Researcher: The target is the Retrotrans gag domain-containing protein from Abeliophyllum distichum, possibly just one domain of it: MGARTRSTPKERLISIKQGRTETLRSYMDRFSKRIVEVDKISDDAALMAVLSGLRTRTRFWWSVHEDGPATYQDFLVRAKKHIGAEEATSDQENDRPDRKDSTKGKEKDLKN

The starting nanobody, numbered sequentially rather than by an antibody scheme, is: EVQLVESGGGLVQAGGSLRLSCVASGITIGSGMMAWYRQPPGNERDWVATILGSSTLYADSVKGRFTVSRDNAKNTLYLQMNSLEPEDTATYYCWDDYNAIWGQGTLVTVSS

Computed backbone of the complex, before any changes:
């Protein structure tokens, strides 16, 4: 909470942290709304800011630390893919046609 | 036995300089993301500077006055603070993103 008179849009951006129970989608929505307020932000700054706010020790956090995205755009692509996977898992009770337990692919997905 | 230990804080007159050190032990600081934060008396912890690889980012209030760097041979992160002002008075903390750990902090007091 930057209640200080000197908090700038960039400083407010880097202060956005993913909550303990906050989904990646929710964090990215909040971050995306705030980044448009930062005039002329560089790719490096955007990348550092978004990484700074990730909840640590999650599966996504480990993936970006093991193979760091080269750019902010690369980060966004990875985040979107991860969010899609999370939401597909949450929707498993909805009968998806591709979920028919075709043989070995499904078992590998469950292990991964 | 993984820890970060800050040092170099103290009392300095406005306009002066200090160099803070953050020595890592039990881990090797590589090119991963690390940062300096500060907590002014009675306030929340504010972001100061971040380093990732060779890229750096600074809060606007310190840009041009502070320089973050690291020396991998000494396993140490530095913050060079020039042209200090009373508003820079705070406890300064080192953060290592890969290990998700904070240092204990070092107090900087800038007198007018």
């Amino acid at each position: 909470m930057g209640a200080r008179t000197r908090s700038t849009p960039k400083e407010r951006l880097i202060s956005i942290k993913q909550g303990r129970t906050e989904t990646l989608r929710s964090y990215m929505d909040r971050f995306s709304k705030r980044i448009v307020e930062v005039d002329k932000i560089s790719d490096d700054a955007a990348l550092m800011a978004v990484l700074s706010g990730l909840r640590t020790r999650t599966r996504f956090w480990w993936s970006v630390h093991e193979d760091g995205p080269a750019t902010y755009q690369d980060f966004l692509v990875r985040a979107k893919k991860h969010i899609g996977a999370e939401e597909a898992t949450s929707d498993q009770e909805n009968d998806r046609p591709d979920r028919k337990d075709s043989t070995k692919g499904k078992e590998k997905d469950l292990k991964n | 036995e993984v820890q970060l230990v800050e040092s170099g804080g103290g009392l300095v007159q406005a306009g002066g300089s200090l160099r803070l050190s953050c020595v890592a032990s039990g881990i090797t600081i590589g090119s991963g993301m690390m940062a300096w934060y500060r907590q002014p008396p009675g306030n929340e912890r504010d972001w100061v500077a971040t380093i990732l690889g060779s890229s750096t980012l600074y809060a606007d209030s310190v840009k041009g006055r502070f320089t973050v760097s690291r020396d991998n041979a000494k396993n140490t992160l530095y913050l060079q603070m020039n042209s200090l002002e009373p508003e820079d008075t705070a406890t300064y903390y080192c953060w290592d993103d890969y290990n998700a750990i904070w240092g204990q902090g070092t107090l900087v007091t800038v007198s007018s």

Modeller: All structures and binding effects here are computed, not measured.

Researcher: What does A100P do, in the binder's CDR3?

Modeller: It is predicted to be deleterious. A100 rests against T56 in a target loop, whereas proline only grazes it. Proline's ring restricts the backbone, which may keep this stretch of CDR3 from settling against the loop. The starting design remains the parent.

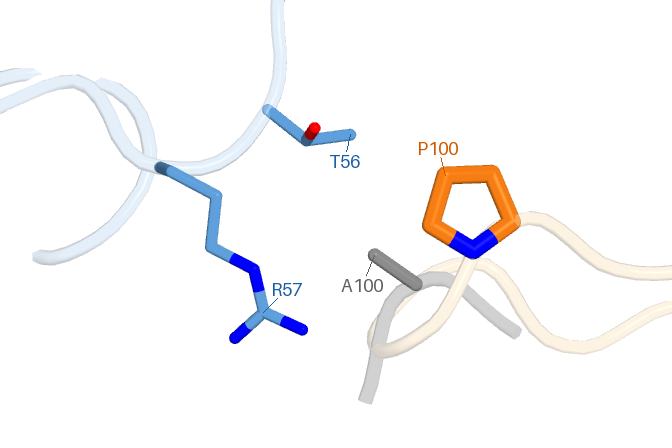
A100P beside target T56 and R57, with the old side chain in gray, the new one in orange and target residues in blue. Only one of the repeated predictions is pictured each time, with dashes for its possible hydrogen bonds; some don't hold up in repeat predictions, and the text doesn't count them.

Researcher: And A100Y at the same position?

Modeller: The modelled interaction gets much weaker. Alanine's contact with target T56 gives way to a complex with no reliable placement of the binder. A large aromatic ring may not fit where a methyl group sat, so the parent keeps alanine.

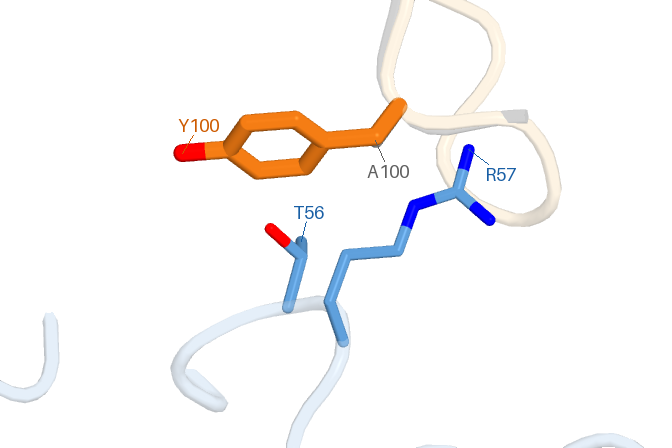
A100Y laid onto the parent's pose, with target T56 and R57.

Researcher: What about Y58Q in CDR2?

Modeller: That edit is predicted to be deleterious and is dropped. Tyrosine and glutamine both make a backbone hydrogen bond with target K10, so the contacts don't explain the loss.

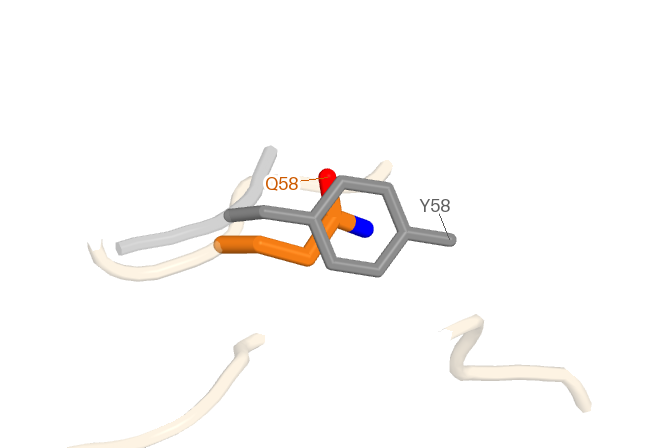
Y58Q, with no target residue close enough to be drawn.

Researcher: How does a variant with A59R in CDR2 and D97F in CDR3 fare?

Modeller: The pair is predicted to be beneficial. Binder A59 simply lies against target E11, while arginine keeps that contact and adds a salt bridge. Binder D97 hydrogen-bonds to target H65, while phenylalanine instead packs against target L51, W61 and V64, a hydrophobic patch that should suit a ring better than a carboxylate.

Elsewhere, binder L52 gains contact with target L47 and binder S55 with target D44, though binder D60 now sits near the like-charged target E11. Neither edit can take the credit alone. Both are carried into the new parent.

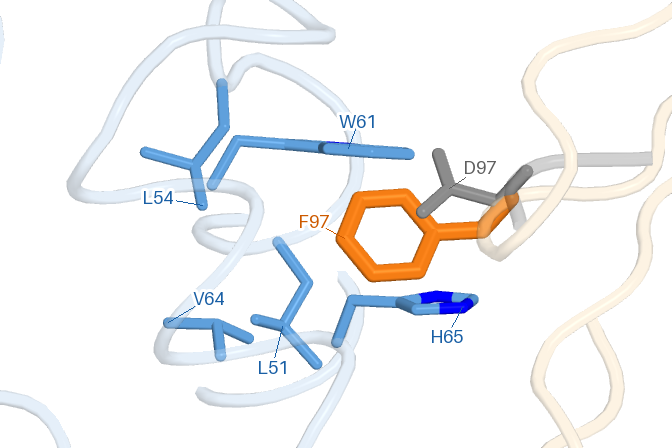
D97F with target L51, L54, W61, V64 and H65.

Researcher: From that parent, what happens with L52G and L57V, both in CDR2?

Modeller: The modelled interaction weakens sharply, and no dependable pose emerges. In the parent, binder L52 covers target L47 and M48, and binder L57 touches target K10, A45 and M48. Removing one side chain and shortening the other probably strips hydrophobic cover from the helix bearing M48, though their shares can't be separated. Both leucines stay.

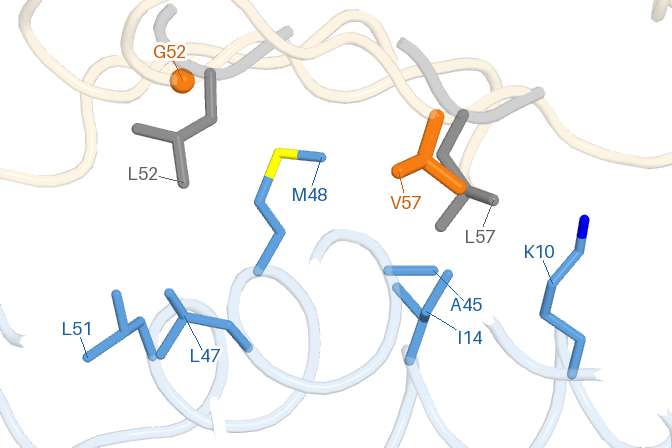
L52G and L57V with target K10, I14, A45, L47, M48 and L51.

Researcher: What about S54D with R59A, also in CDR2?

Modeller: This variant is predicted to be strongly deleterious and is not kept. Binder S54 has no steady target contact, while R59 forms the salt bridge to target E11. With both changed, the binder's position is uncertain. Alanine cannot pair with E11, which is a plausible cause, but the added negative charge at 54 could also contribute.

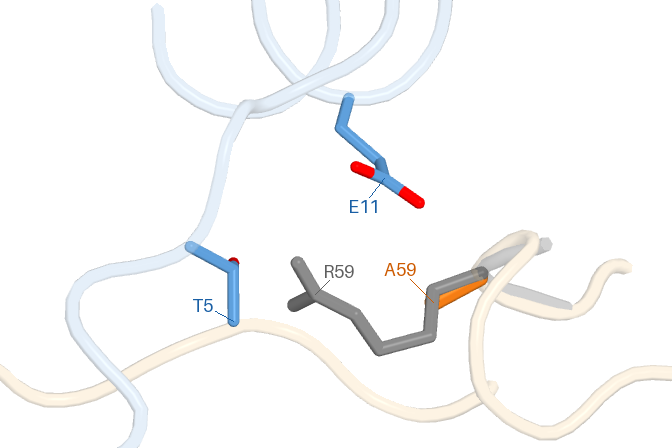
R59A laid onto the parent's pose, with target T5 and E11.

Researcher: And L52V together with L57W?

Modeller: The modelled interaction is far weaker, so the parent stands. Both binder leucines lie against target M48, and the variant has no trustworthy pose to compare with that. Valine may fall short of target L47 and M48, or tryptophan may crowd the space by target K10 and A45.

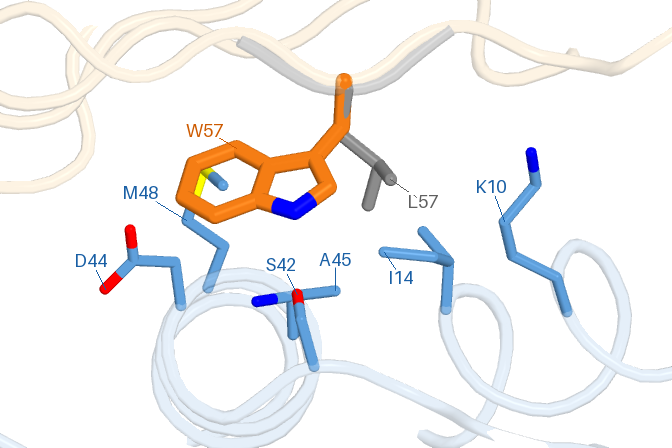
L57W laid onto the parent's pose, with target K10, I14, S42, D44, A45 and M48.

Researcher: What does M33Y do in CDR1?

Modeller: It is predicted to be neutral. Binder M33 touches target M48, L51 and S52. Tyrosine keeps the packing on M48 and L51 and hydrogen-bonds to the backbone of M48, while binder Y37 picks up a hydrogen bond to target S52. New hydrogen bonds need not bring a net gain, since polar groups must give up water to form them. The parent keeps methionine.

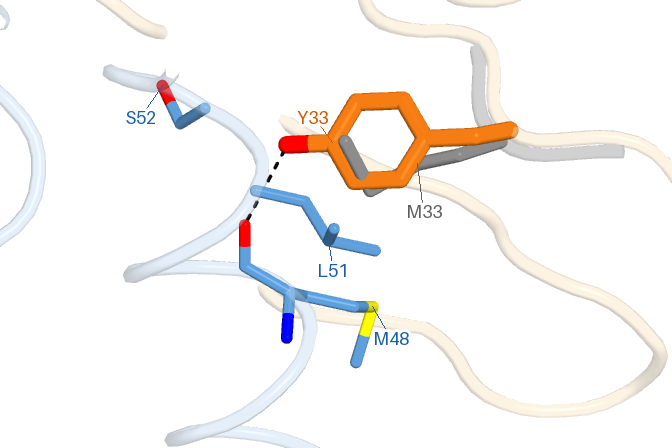
M33Y with target M48, L51 and S52.

Researcher: How about S55L in CDR2?

Modeller: The modelled interaction gets weaker. Binder S55 touches target D44 and hydrogen-bonds to it. Leucine packs against D44 and target M48 but cannot make that bond, and the pose shifts. Binder L52 loses target L47, binder F97 trades target V64 for S52, and binder Y98 loses its backbone hydrogen bond to target H65 while gaining contact with target W62. A small polar group seems better suited beside the aspartate, and serine stays.

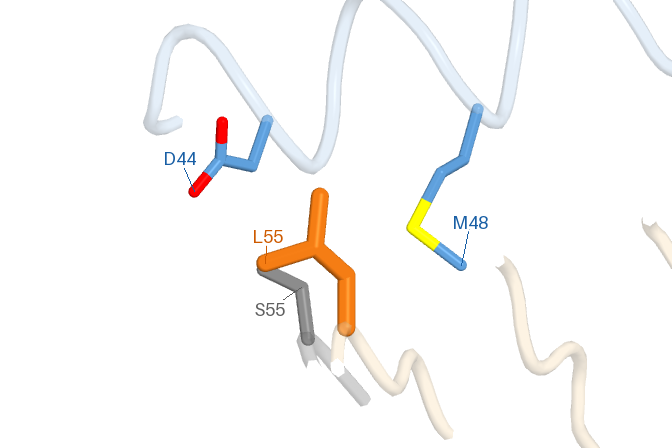
S55L with target D44 and M48.

Researcher: And F97Y in CDR3?

Modeller: The predicted interaction is essentially unchanged. Phenylalanine contacts target L51, W61 and V64. Tyrosine keeps L51 and W61, swaps V64 for target S52, and hydrogen-bonds to the backbone of L51. Meanwhile binder Y98 loses its backbone bond to target H65, so gains and losses may cancel. The site appears to accept either ring, and the parent retains F97.

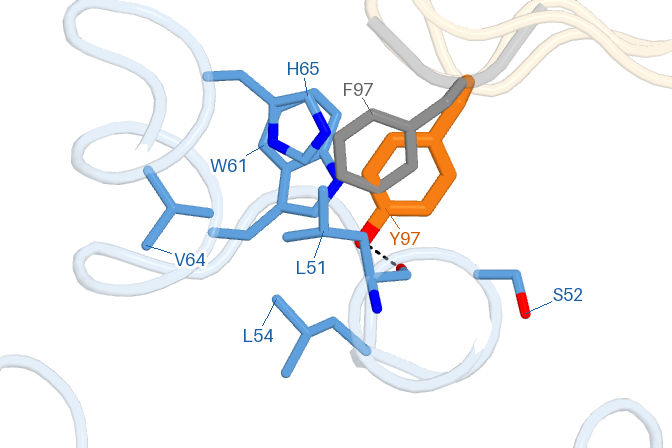
F97Y with target L51, S52, L54, W61, V64 and H65.

Researcher: What comes of M33V in CDR1 with Y58W in CDR2?

Modeller: Together they are predicted to be highly deleterious, and neither is kept. The parent has binder M33 on target M48, L51 and S52, and binder Y58 in a backbone hydrogen bond with target K10. The variant cannot be placed reliably. Valine may lack the reach of methionine or tyrosine, but tryptophan at 58 could equally be responsible.

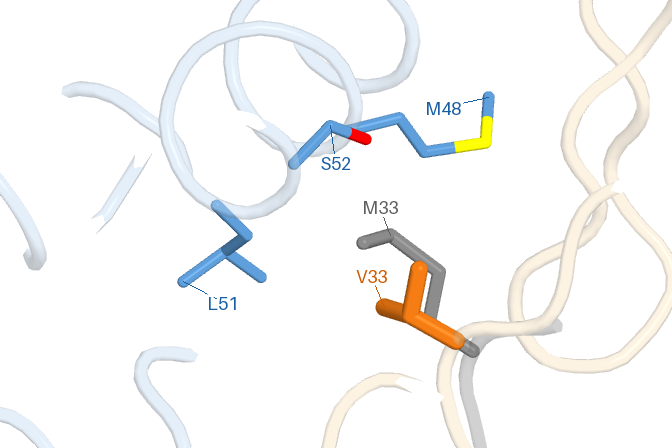
M33V with target M48, L51 and S52.

Researcher: What about L57T in CDR2 with F97L in CDR3?

Modeller: There is a large drop in the modelled interaction, with no settled pose. Threonine is shorter and more polar than the leucine that meets target K10, A45 and M48. Leucine at 97 lacks the flat ring that meets target L51, W61 and V64. Either could loosen the hydrophobic packing, and the parent is unchanged.

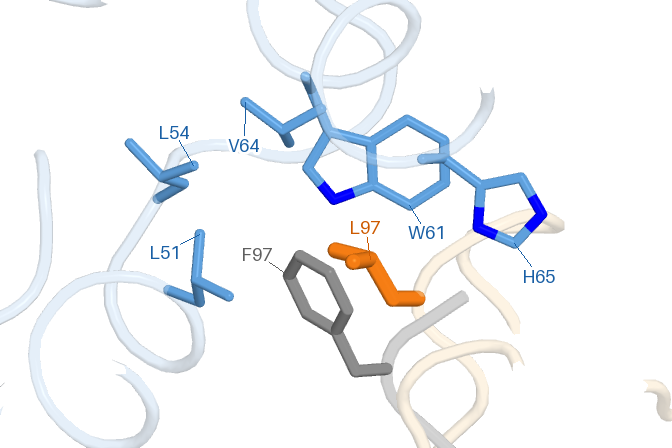
F97L with target L51, L54, W61, V64 and H65.

Researcher: And F97L paired with L52F?

Modeller: That pair is also predicted to be strongly deleterious and is discarded. Binder F52 lies on target M48 and L51, where leucine covered L47 and M48. Binder L97 only brushes target L51 and H65, without the ring's packing on W61 and V64, and binder Y98 loses its backbone bond to H65. This suggests leucine underfills the site at 97, although L52F may share the blame.

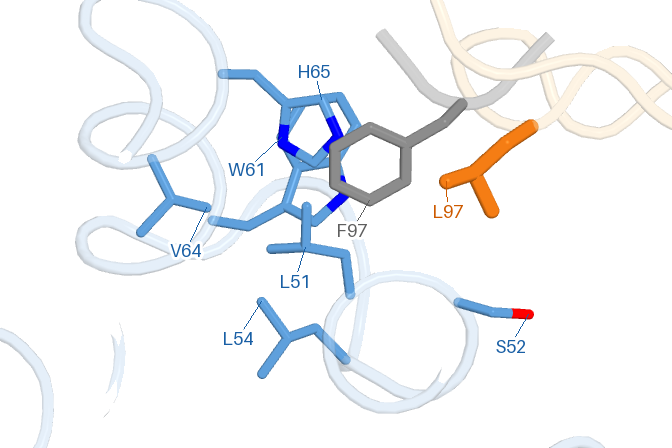
F97L with target L51, S52, L54, W61, V64 and H65.

Researcher: What does I51N do in CDR2?

Modeller: It makes the modelled interaction much weaker. Binder I51 hardly reaches target M48, yet asparagine leaves no convincing pose, so direct contacts don't account for it. This position usually faces a nanobody's own core, and a polar residue might unsettle the support for CDR2. Isoleucine stays.

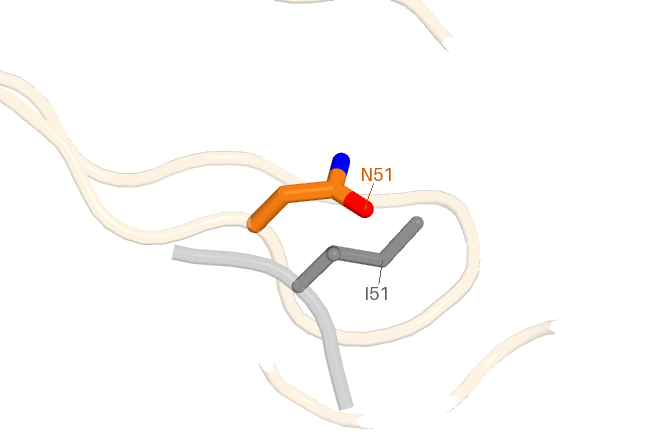
I51N, with no target residue near enough to be drawn.

Researcher: How does L57W in CDR2 fare with Y98H in CDR3?

Modeller: The prediction is strongly deleterious, and the parent carries on. Binder L57 fits against target K10, A45 and M48, and binder Y98 rests on target H65 with a backbone hydrogen bond to it. The variant's placement is unresolved. Both variants containing W57 behave this way, which hints at crowding, but each carries a second edit.

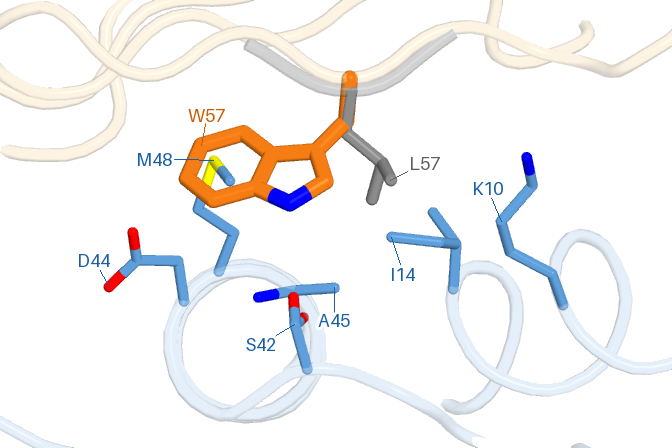
L57W laid onto the parent's pose, with target K10, I14, S42, D44, A45 and M48.

Researcher: What about T50S in CDR2?

Modeller: The modelled interaction gets stronger. Binder T50 presses against target M48, while serine, one methyl group smaller, makes only glancing contact. Elsewhere, binder F97 gains packing on target L54. Removing the methyl may let the surfaces settle so that the ring sits more fully in its patch. This variant becomes the parent.

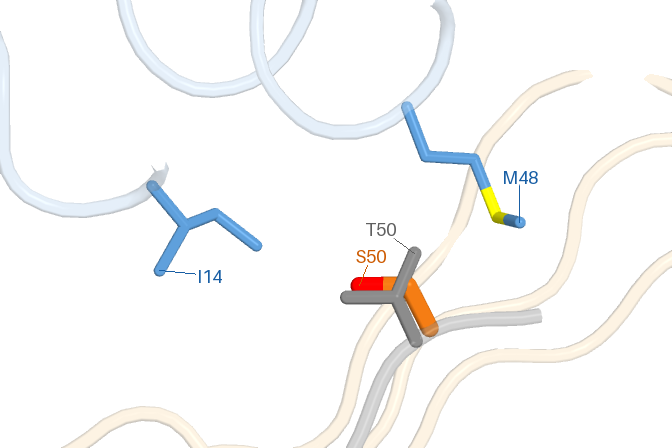
T50S with target I14 and M48.

Researcher: On that parent, what does R59G do in CDR2?

Modeller: It is predicted to be highly deleterious. Arginine packs against target E11 and forms a salt bridge with it, while glycine makes no steady contact. The pose shifts, and binder F97 loses target L54 and V64. Binder D60 is no longer close to the like-charged E11, but that does not compensate. This single edit suggests R59 helps hold the whole pose, though glycine's flexibility may add to the loss. Arginine stays.

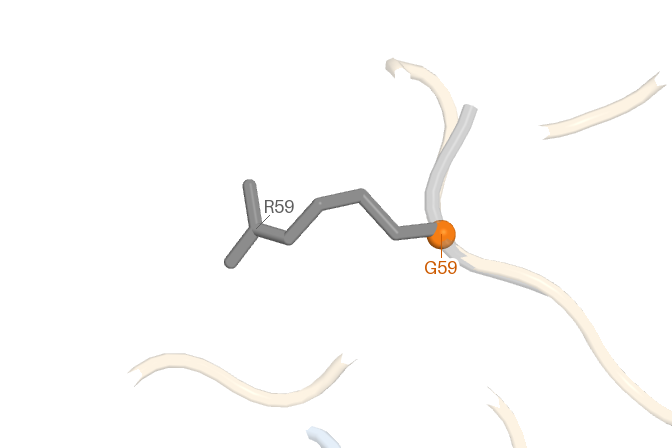
R59G, with the old binder laid onto the new pose and no target residue close enough to be drawn.

Researcher: And A100P in CDR3, on this parent?

Modeller: Here it is predicted to be neutral. Alanine now contacts target T56, R57 and W61, and proline keeps the same packing. In the starting design proline lost most of its contact with T56, so its effect seems to depend on how the rest of the binder seats CDR3. The parent keeps alanine.

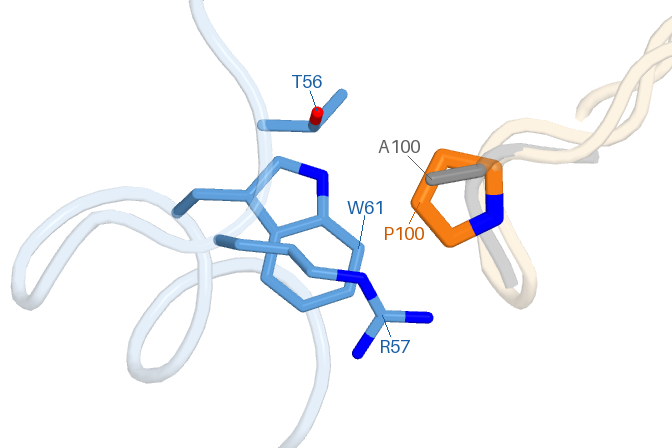
A100P with target T56, R57 and W61.

Researcher: Which design is best overall?

Modeller: The one carrying T50S, A59R and D97F. Its modelled interaction is much stronger than the starting design's, and the predicted interface is moderately confident. Its sequence is: EVQLVESGGGLVQAGGSLRLSCVASGITIGSGMMAWYRQPPGNERDWVASILGSSTLYRDSVKGRFTVSRDNAKNTLYLQMNSLEPEDTATYYCWDFYNAIWGQGTLVTVSS

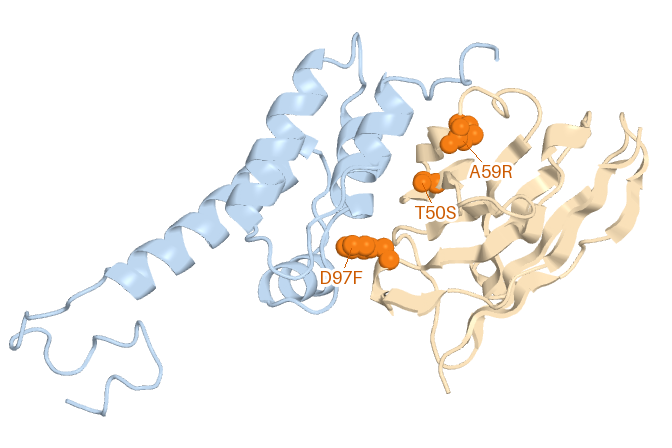
The final complex, with the target in pale blue, the binder in pale orange and side chains that differ from the start as orange spheres.

Researcher: What does this target want from a binder?

Modeller: The predictions favor an aromatic ring at binder position 97, phenylalanine or tyrosine, against the hydrophobic patch around target L51 and W61. Beside it, binder Y98 meets target V64 and H65, and a compact residue at 100 fits the target loop at T56 and R57.

Around target M48, they favor keeping leucines at binder positions 52 and 57, with methionine or tyrosine at 33 and serine over threonine at 50. The leucines are only ever changed alongside another edit, so their individual importance is less certain.

For polar contacts, they favor binder R59 paired with target E11 and binder S55 hydrogen-bonded to target D44. In that region, binder D60 forms a salt bridge with target K10, and binder W47 packs against target K10, E11 and I14, though neither is varied.

The predictions argue against tyrosine at binder position 100, leucine at 55, glutamine at 58, glycine at 59 and asparagine at 51, and more tentatively against tryptophan at 57 and leucine at 97. Overall, they favor side chains sized to fit their sites over extra bulk or extra hydrogen bonds alone.